# Design review: a nanobody against a PIN domain protein

The target is a PIN domain-containing protein from the Bacteroidota/Chlorobiota group: MPEVYLDTDVAFDIISKRSPYFETSVKLIDLFLKNKIELLFGECSLGNLFYLTFEIYKLEDSTKLLEDFTASCKIISGGKTALREALRSEFHDKEDALQYYTALNYGADYFITRNVKDYKKATENLQVLTPMEFLNSF

The starting binder is a 117-residue nanobody: QVQLVESGGGLVQAGGSLRLSCAASGITISKLSMAWYRQDPGKQRALVARIDTEGDTIYDDSVKGRFTISRDNAKNTVHLQMNSLKPEDTAVYYCNADLILGYVEYWGQGTQVTVSS

The site is mostly helical. On the target, it includes hydrophobic residues such as Ile14, Phe22, Ile29, Phe32, Leu33, Leu65, Phe69 and Ala71, along with polar or charged ones such as Lys17, Asn35, Glu38, Lys64 and Asp68. Numbering is sequential along each chain and follows no antibody scheme.

All structures and binding effects described here are computed, not measured. The starting nanobody, initially the best design so far, has no reliably modelled position on the target.

## 1. I100A

Binder Ile100, in CDR3, is shortened to alanine, with no known contacts at stake because the complex is unresolved. The predicted consequence is essentially preserved binding. The mutant cannot be placed reliably either, so it says little about this side chain and is not kept.

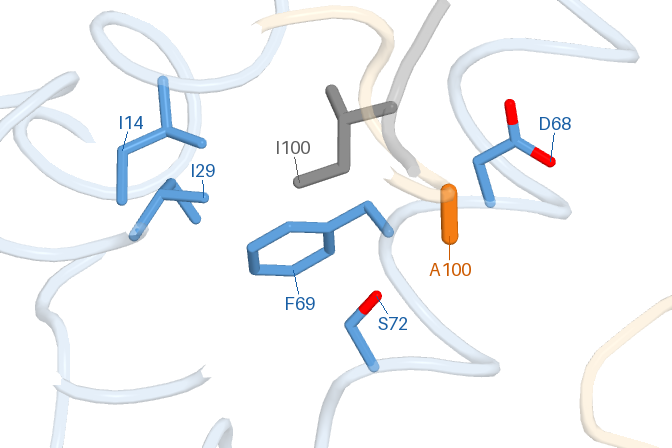
I100A near target Ile14, Ile29, Asp68 and Phe69, with the old side chain gray, the new one orange and target residues blue. The close-ups each come from a single predicted structure, whose polar contacts are dashed; the description keeps to bonds found in a majority of the models.

## 2. T28S

Binder Thr28, in CDR1, also has no established partner, and serine removes its methyl group. The mutant's predicted affinity is about the same as that of the best design so far. Its placement remains uncertain, and the starting sequence stands.

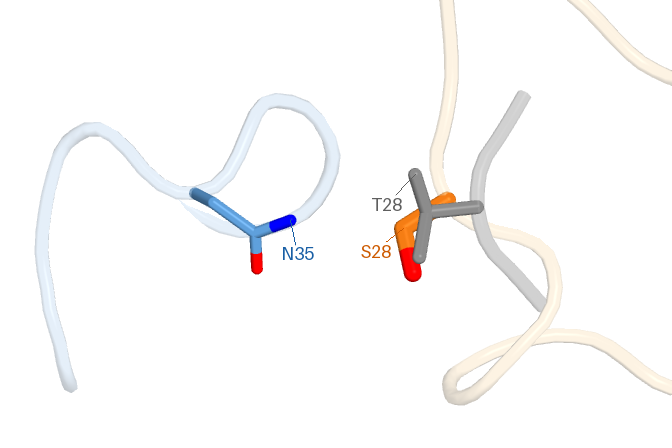
T28S near target Asn35.

## 3. T53I

In CDR2, binder Thr53, again without assignable contacts, becomes isoleucine. With T53I, the binder is predicted to grip the target better.

A credible complex now emerges, with Ile53 resting against target Ala71. Isoleucine keeps threonine's branched shape but replaces the hydroxyl with hydrocarbon, which plausibly suits alanine's nonpolar methyl group. T53I is carried forward.

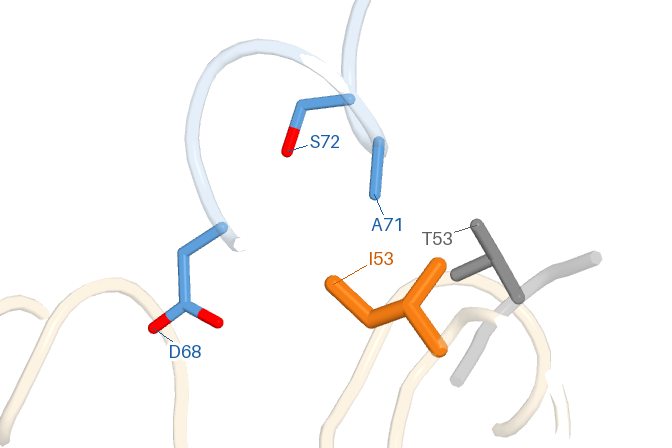
T53I near target Asp68, Ala71 and Ser72.

## 4. Y103K

Binder Tyr103, in CDR3, lies against target Ile14, Lys17, Phe22, Ser25 and Val26. Replacing it with lysine makes for a much worse predicted binder.

The complex is no longer well defined. A flexible, charged chain is probably a poor substitute for a broad ring on this largely nonpolar patch, especially beside the target's positive Lys17. Tyrosine stays.

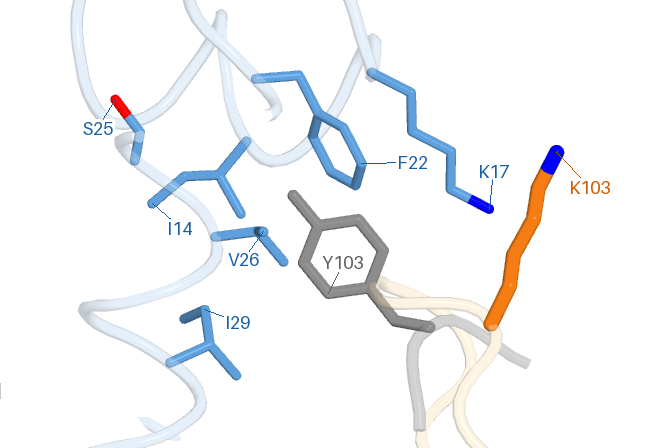
Y103K among target Ile14, Lys17, Phe22, Ser25 and Val26.

## 5. K31P + L99T

Binder Lys31, in CDR1, touches target Phe32 and Leu33, hydrogen-bonds to Asn35 and the Phe32 backbone, and forms a salt bridge with Glu38. Binder Leu99, in CDR3, also contacts Leu33. They become proline and threonine, respectively. The computed consequence is weakened binding.

No dependable binding arrangement remains. Proline cannot supply lysine's charge or hydrogen bonds, and threonine offers less nonpolar surface than leucine. Either mutation could be responsible, and neither is kept.

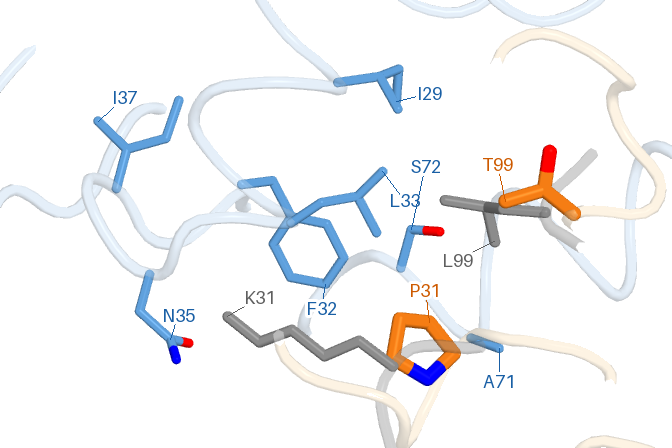
K31P + L99T near target Ile29, Phe32, Leu33, Asn35 and Ile37.

## 6. V104P

Binder Val104, in CDR3, is another neighbor of target Leu33 and is changed to proline. Judging by the prediction, this mutant has lower affinity than the best design so far.

Its position on the target becomes uncertain. Proline restricts the backbone and removes an amide hydrogen, so it may distort the loop beside binder Tyr103. Valine is retained.

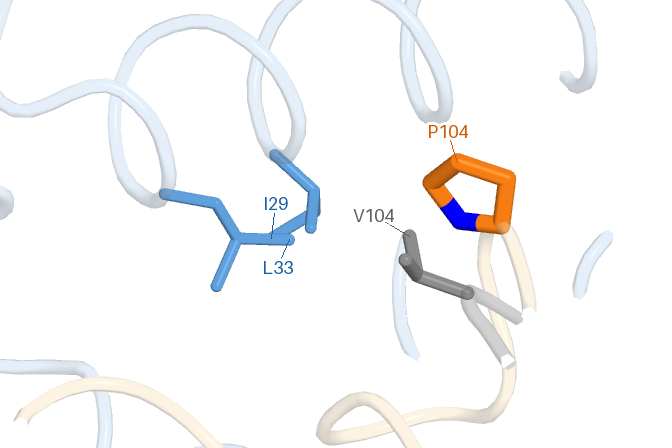
V104P near target Ile29 and Leu33.

## 7. L99R

Binder Leu99, which leans on target Leu33, now changes alone, to arginine. With L99R, the binder is expected to grip the target worse.

The model yields no convincing complex. A large charged group probably fits poorly against this hydrophobic part of the helix. The earlier mutant carrying threonine here is consistent with a preference for nonpolar side chains, though it also changed position 31. Leucine stays.

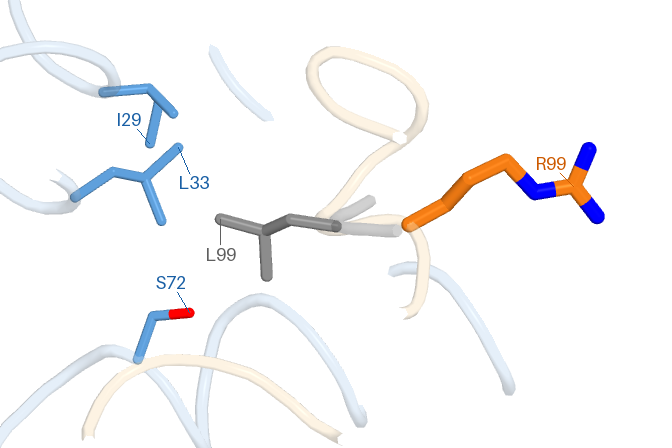
L99R near target Ile29, Leu33 and Ser72.

## 8. K31T

Threonine replaces binder Lys31, the partner of target Phe32, Leu33, Asn35 and Glu38. Against the target, K31T makes for a far worse binder in the prediction.

The nanobody loses its defined placement. Threonine can hydrogen-bond, but it is neutral and probably too short to reach lysine's polar partners. With Leu99 untouched, this rejected mutant shows that position 31 matters by itself.

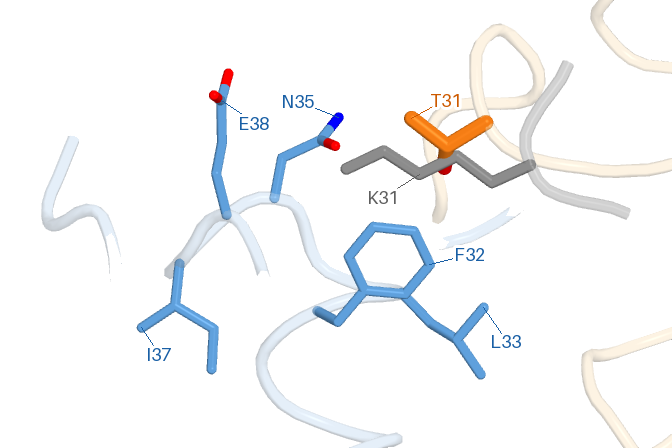
K31T near target Phe32, Leu33, Asn35 and Glu38.

## 9. K31Y

Tyrosine at binder position 31 exchanges lysine's salt bridge to target Glu38 and its neighboring hydrogen bonds for a long aromatic side chain with a hydroxyl. The predicted result is weakened binding.

Again the complex is unresolved. The setback is smaller than with threonine, but size and a hydrogen-bonding tip apparently do not replace a flexible positive group. Lys31 remains.

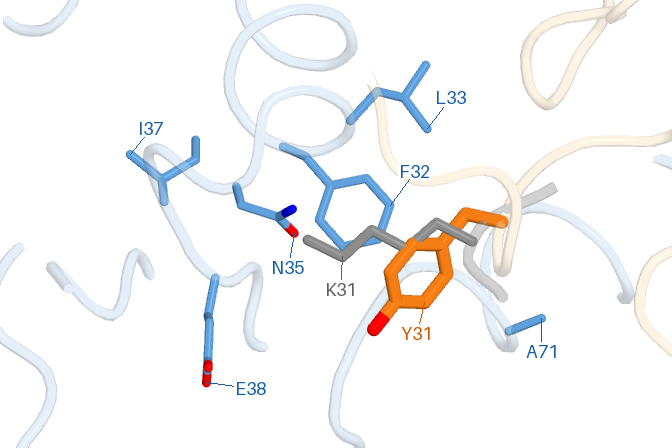
K31Y near target Phe32, Leu33, Asn35 and Glu38.

## 10. S33K

Binder Ser33, in CDR1, only grazes target Lys64 and is lengthened to lysine. The mutant's computed affinity is about level with that of the best design so far.

Lys33 forms a salt bridge with target Asp68 but also approaches the like charge of Lys64. Elsewhere, binder Ile100 gains contact with target Ser72, binder Leu101 packs against Asp68, and an unfavorable approach between binder Asp98 and Asp68 disappears. However, the Ile100 backbone loses its hydrogen bonds to target Lys17 and Asp68. Gains and losses seem to cancel, and the mutation is not kept.

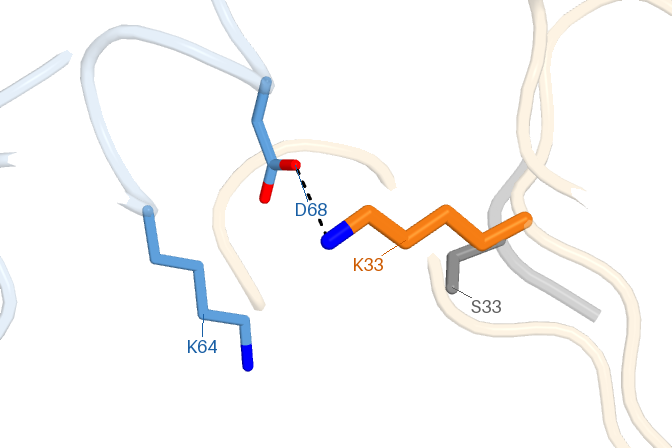
S33K near target Lys64 and Asp68.

## 11. K31R

Binder Lys31, with its hydrogen bonds and its salt bridge to target Glu38, becomes arginine. With K31R, the modelled binder grips the target better.

Arg31 keeps lysine's interactions, adds a hydrogen bond to the backbone of target Ile37 and packs against Asn35. Its guanidinium group likely helps by preserving the charge while offering more hydrogen-bond donors. Binder Thr28 also meets Asn35, and binder Asp98 no longer crowds target Asp68, although the Ile100 backbone loses its bond to target Lys17. K31R joins T53I in the best design so far.

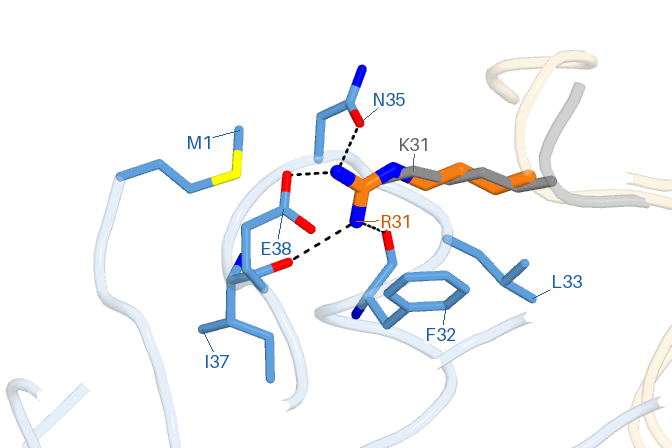
K31R near target Phe32, Asn35, Ile37 and Glu38.

## 12. Y103W

Binder Tyr103 now hydrogen-bonds to the backbone of target Ile14 and packs against Ile14, Lys17, Phe22, Ser25, Val26 and Ile29. Substituting tryptophan makes for a worse predicted binder.

Trp103 covers most of the same patch but loses both the packing and the hydrogen bond with Ile14. The larger ring system apparently cannot reproduce tyrosine's fit, and it is rejected.

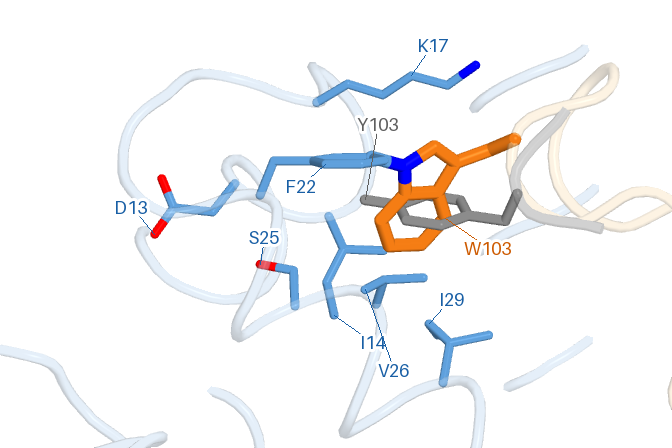
Y103W among target Ile14, Lys17, Phe22, Val26 and Ile29.

## 13. Y103F

Phenylalanine removes only the hydroxyl from binder Tyr103, which engages target Ile14 and the surrounding patch. The expected consequence is weakened binding.

Like tryptophan, Phe103 loses Ile14 while keeping the other neighbors. The binder's Ile100 backbone regains its hydrogen bond to target Lys17, but the Leu101 backbone loses one to target Asp68. Taken together, the lysine, tryptophan and phenylalanine mutants suggest that both ring and hydroxyl matter in this design. Tyr103 stays.

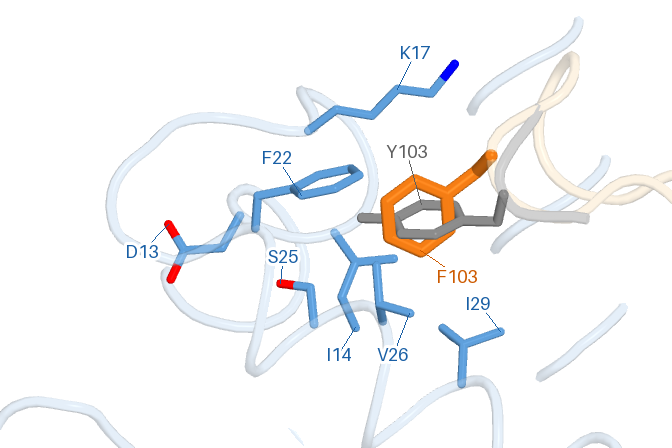
Y103F among target Ile14, Lys17, Phe22, Val26 and Ile29.

## 14. L32I + L101I

Two binder leucines become isoleucines. Leu32, in CDR1, touches target Leu33. Leu101, in CDR3, contacts target Lys64 and Leu65, and its backbone hydrogen-bonds to Lys17 and Asp68. The mutant's predicted affinity is far higher than that of the best design so far.

Ile32 still touches Leu33. Ile101 gives up the backbone bonds and Lys64, and nestles among target Ile14, Ile29, Leu65, Asp68 and Phe69. Binder Leu99 gains contact with Asp68, and binder Ile100 with Lys64. Meanwhile, binder Thr28 leaves target Asn35, and binder Tyr103 leaves target Ser25 and Val26.

Branching closer to the backbone may reseat CDR3 and bury more hydrophobic surface. The contacts change most around position 101, but neither mutation is tested alone, so the credit belongs to the pair. Both are carried forward.

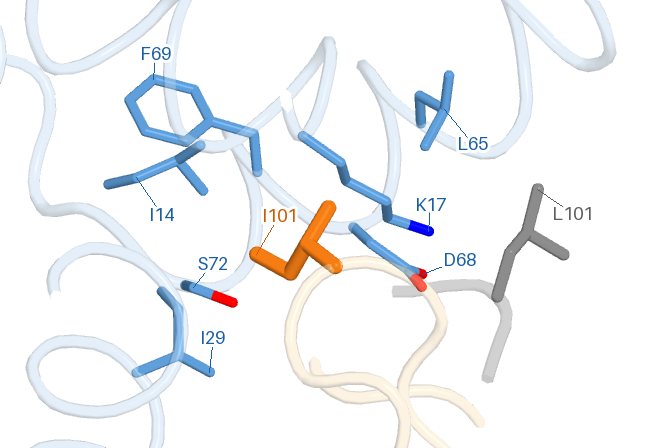
L101I near target Ile14, Ile29, Leu65, Asp68 and Phe69, with the old binder superimposed on the new pose.

## 15. R31I

Binder Arg31 hydrogen-bonds to target Asn35 and the backbones of Phe32 and Ile37, pairs with Glu38, and packs against Phe32, Leu33 and Asn35. With isoleucine in its place, the binder is predicted to grip the target much worse.

The complex loses its definition. Isoleucine can make none of those polar interactions, and the revised packing elsewhere apparently cannot compensate. Arginine stays.

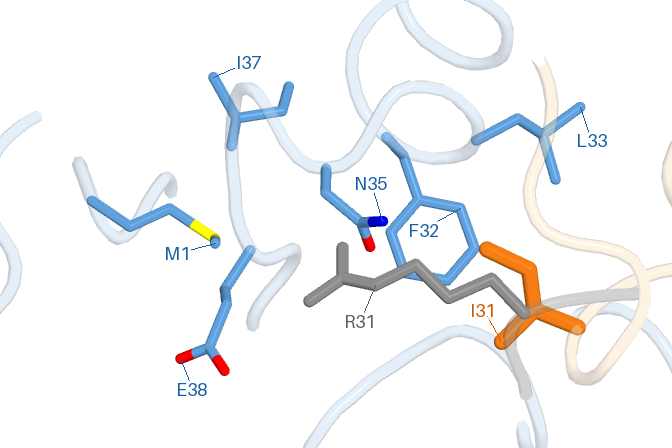
R31I near target Phe32, Asn35, Ile37 and Glu38.

## 16. R31N

Asparagine puts a neutral amide in place of binder Arg31, whose polar partners are target Phe32, Asn35, Ile37 and Glu38. By the computation, R31N makes for a far worse binder.

The mutant has no trustworthy placement and is dropped. Polarity alone seems insufficient: every variant at this position fits a need for both reach and positive charge.

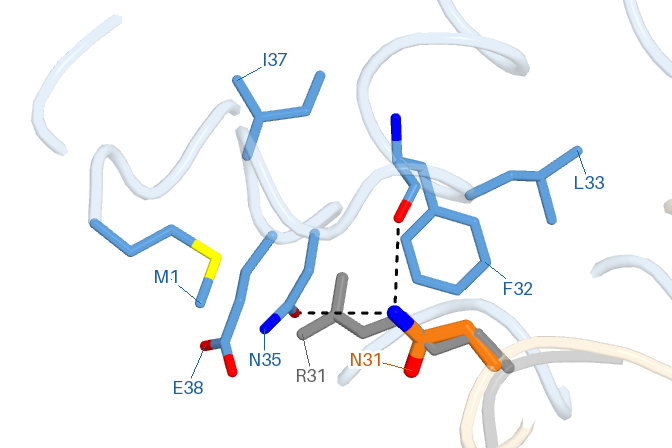
R31N near target Phe32, Asn35, Ile37 and Glu38.

## 17. G26L

Binder Gly26, in CDR1, just brushes target Lys34 and is replaced by leucine. The predicted consequence is strengthened binding.

Leu26 makes only glancing contact with target Leu33 and Lys34, while binder Val104 loses its contact with Leu33. These changes do not explain the gain. Replacing glycine might stiffen CDR1, but that is speculation. G26L is kept.

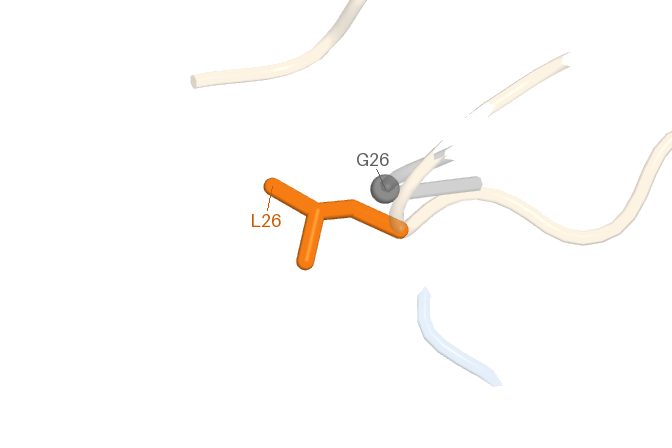
G26L, with no target residue close enough to be drawn.

## What the target wants from a binder

The best design overall carries G26L + K31R + L32I + T53I + L101I: QVQLVESGGGLVQAGGSLRLSCAASLITISRISMAWYRQDPGKQRALVARIDIEGDTIYDDSVKGRFTISRDNAKNTVHLQMNSLKPEDTAVYYCNADLIIGYVEYWGQGTQVTVSS

It is predicted to bind far better than the starting nanobody, with a confidently modelled interface.

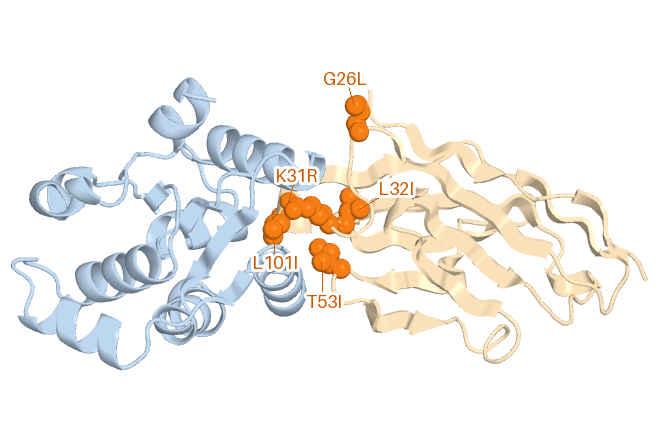
The final complex, with the target pale blue, the binder pale orange and side chains that differ from the start as orange spheres.

The predictions favor a long, positive side chain at binder position 31, preferably arginine, to engage target Glu38, Asn35 and the backbones of Phe32 and Ile37. Nearby, binder Thr28 forms a backbone-to-backbone hydrogen bond with target Leu33.

They also favor aliphatic packing along the target's helices: binder Ile32 and Leu99 on Leu33, Ile53 on Ala71, and Ile101 among Ile14, Ile29, Leu65 and Phe69. Binder Ile100 contacts target Lys64, Leu65 and Asp68, and its backbone hydrogen-bonds to Lys17 and Asp68. Tyrosine is the preferred residue tested at binder position 103, although in the final model it only packs against target Lys17 and Phe22. Leucine is favored over glycine at binder position 26, for unclear reasons.

The predictions argue against neutral residues at binder position 31, positive charges at 99 or 103, other aromatics at 103, and proline at 104. Lysine at 33 brings no predicted benefit, perhaps partly because reaching target Asp68 also means approaching Lys64.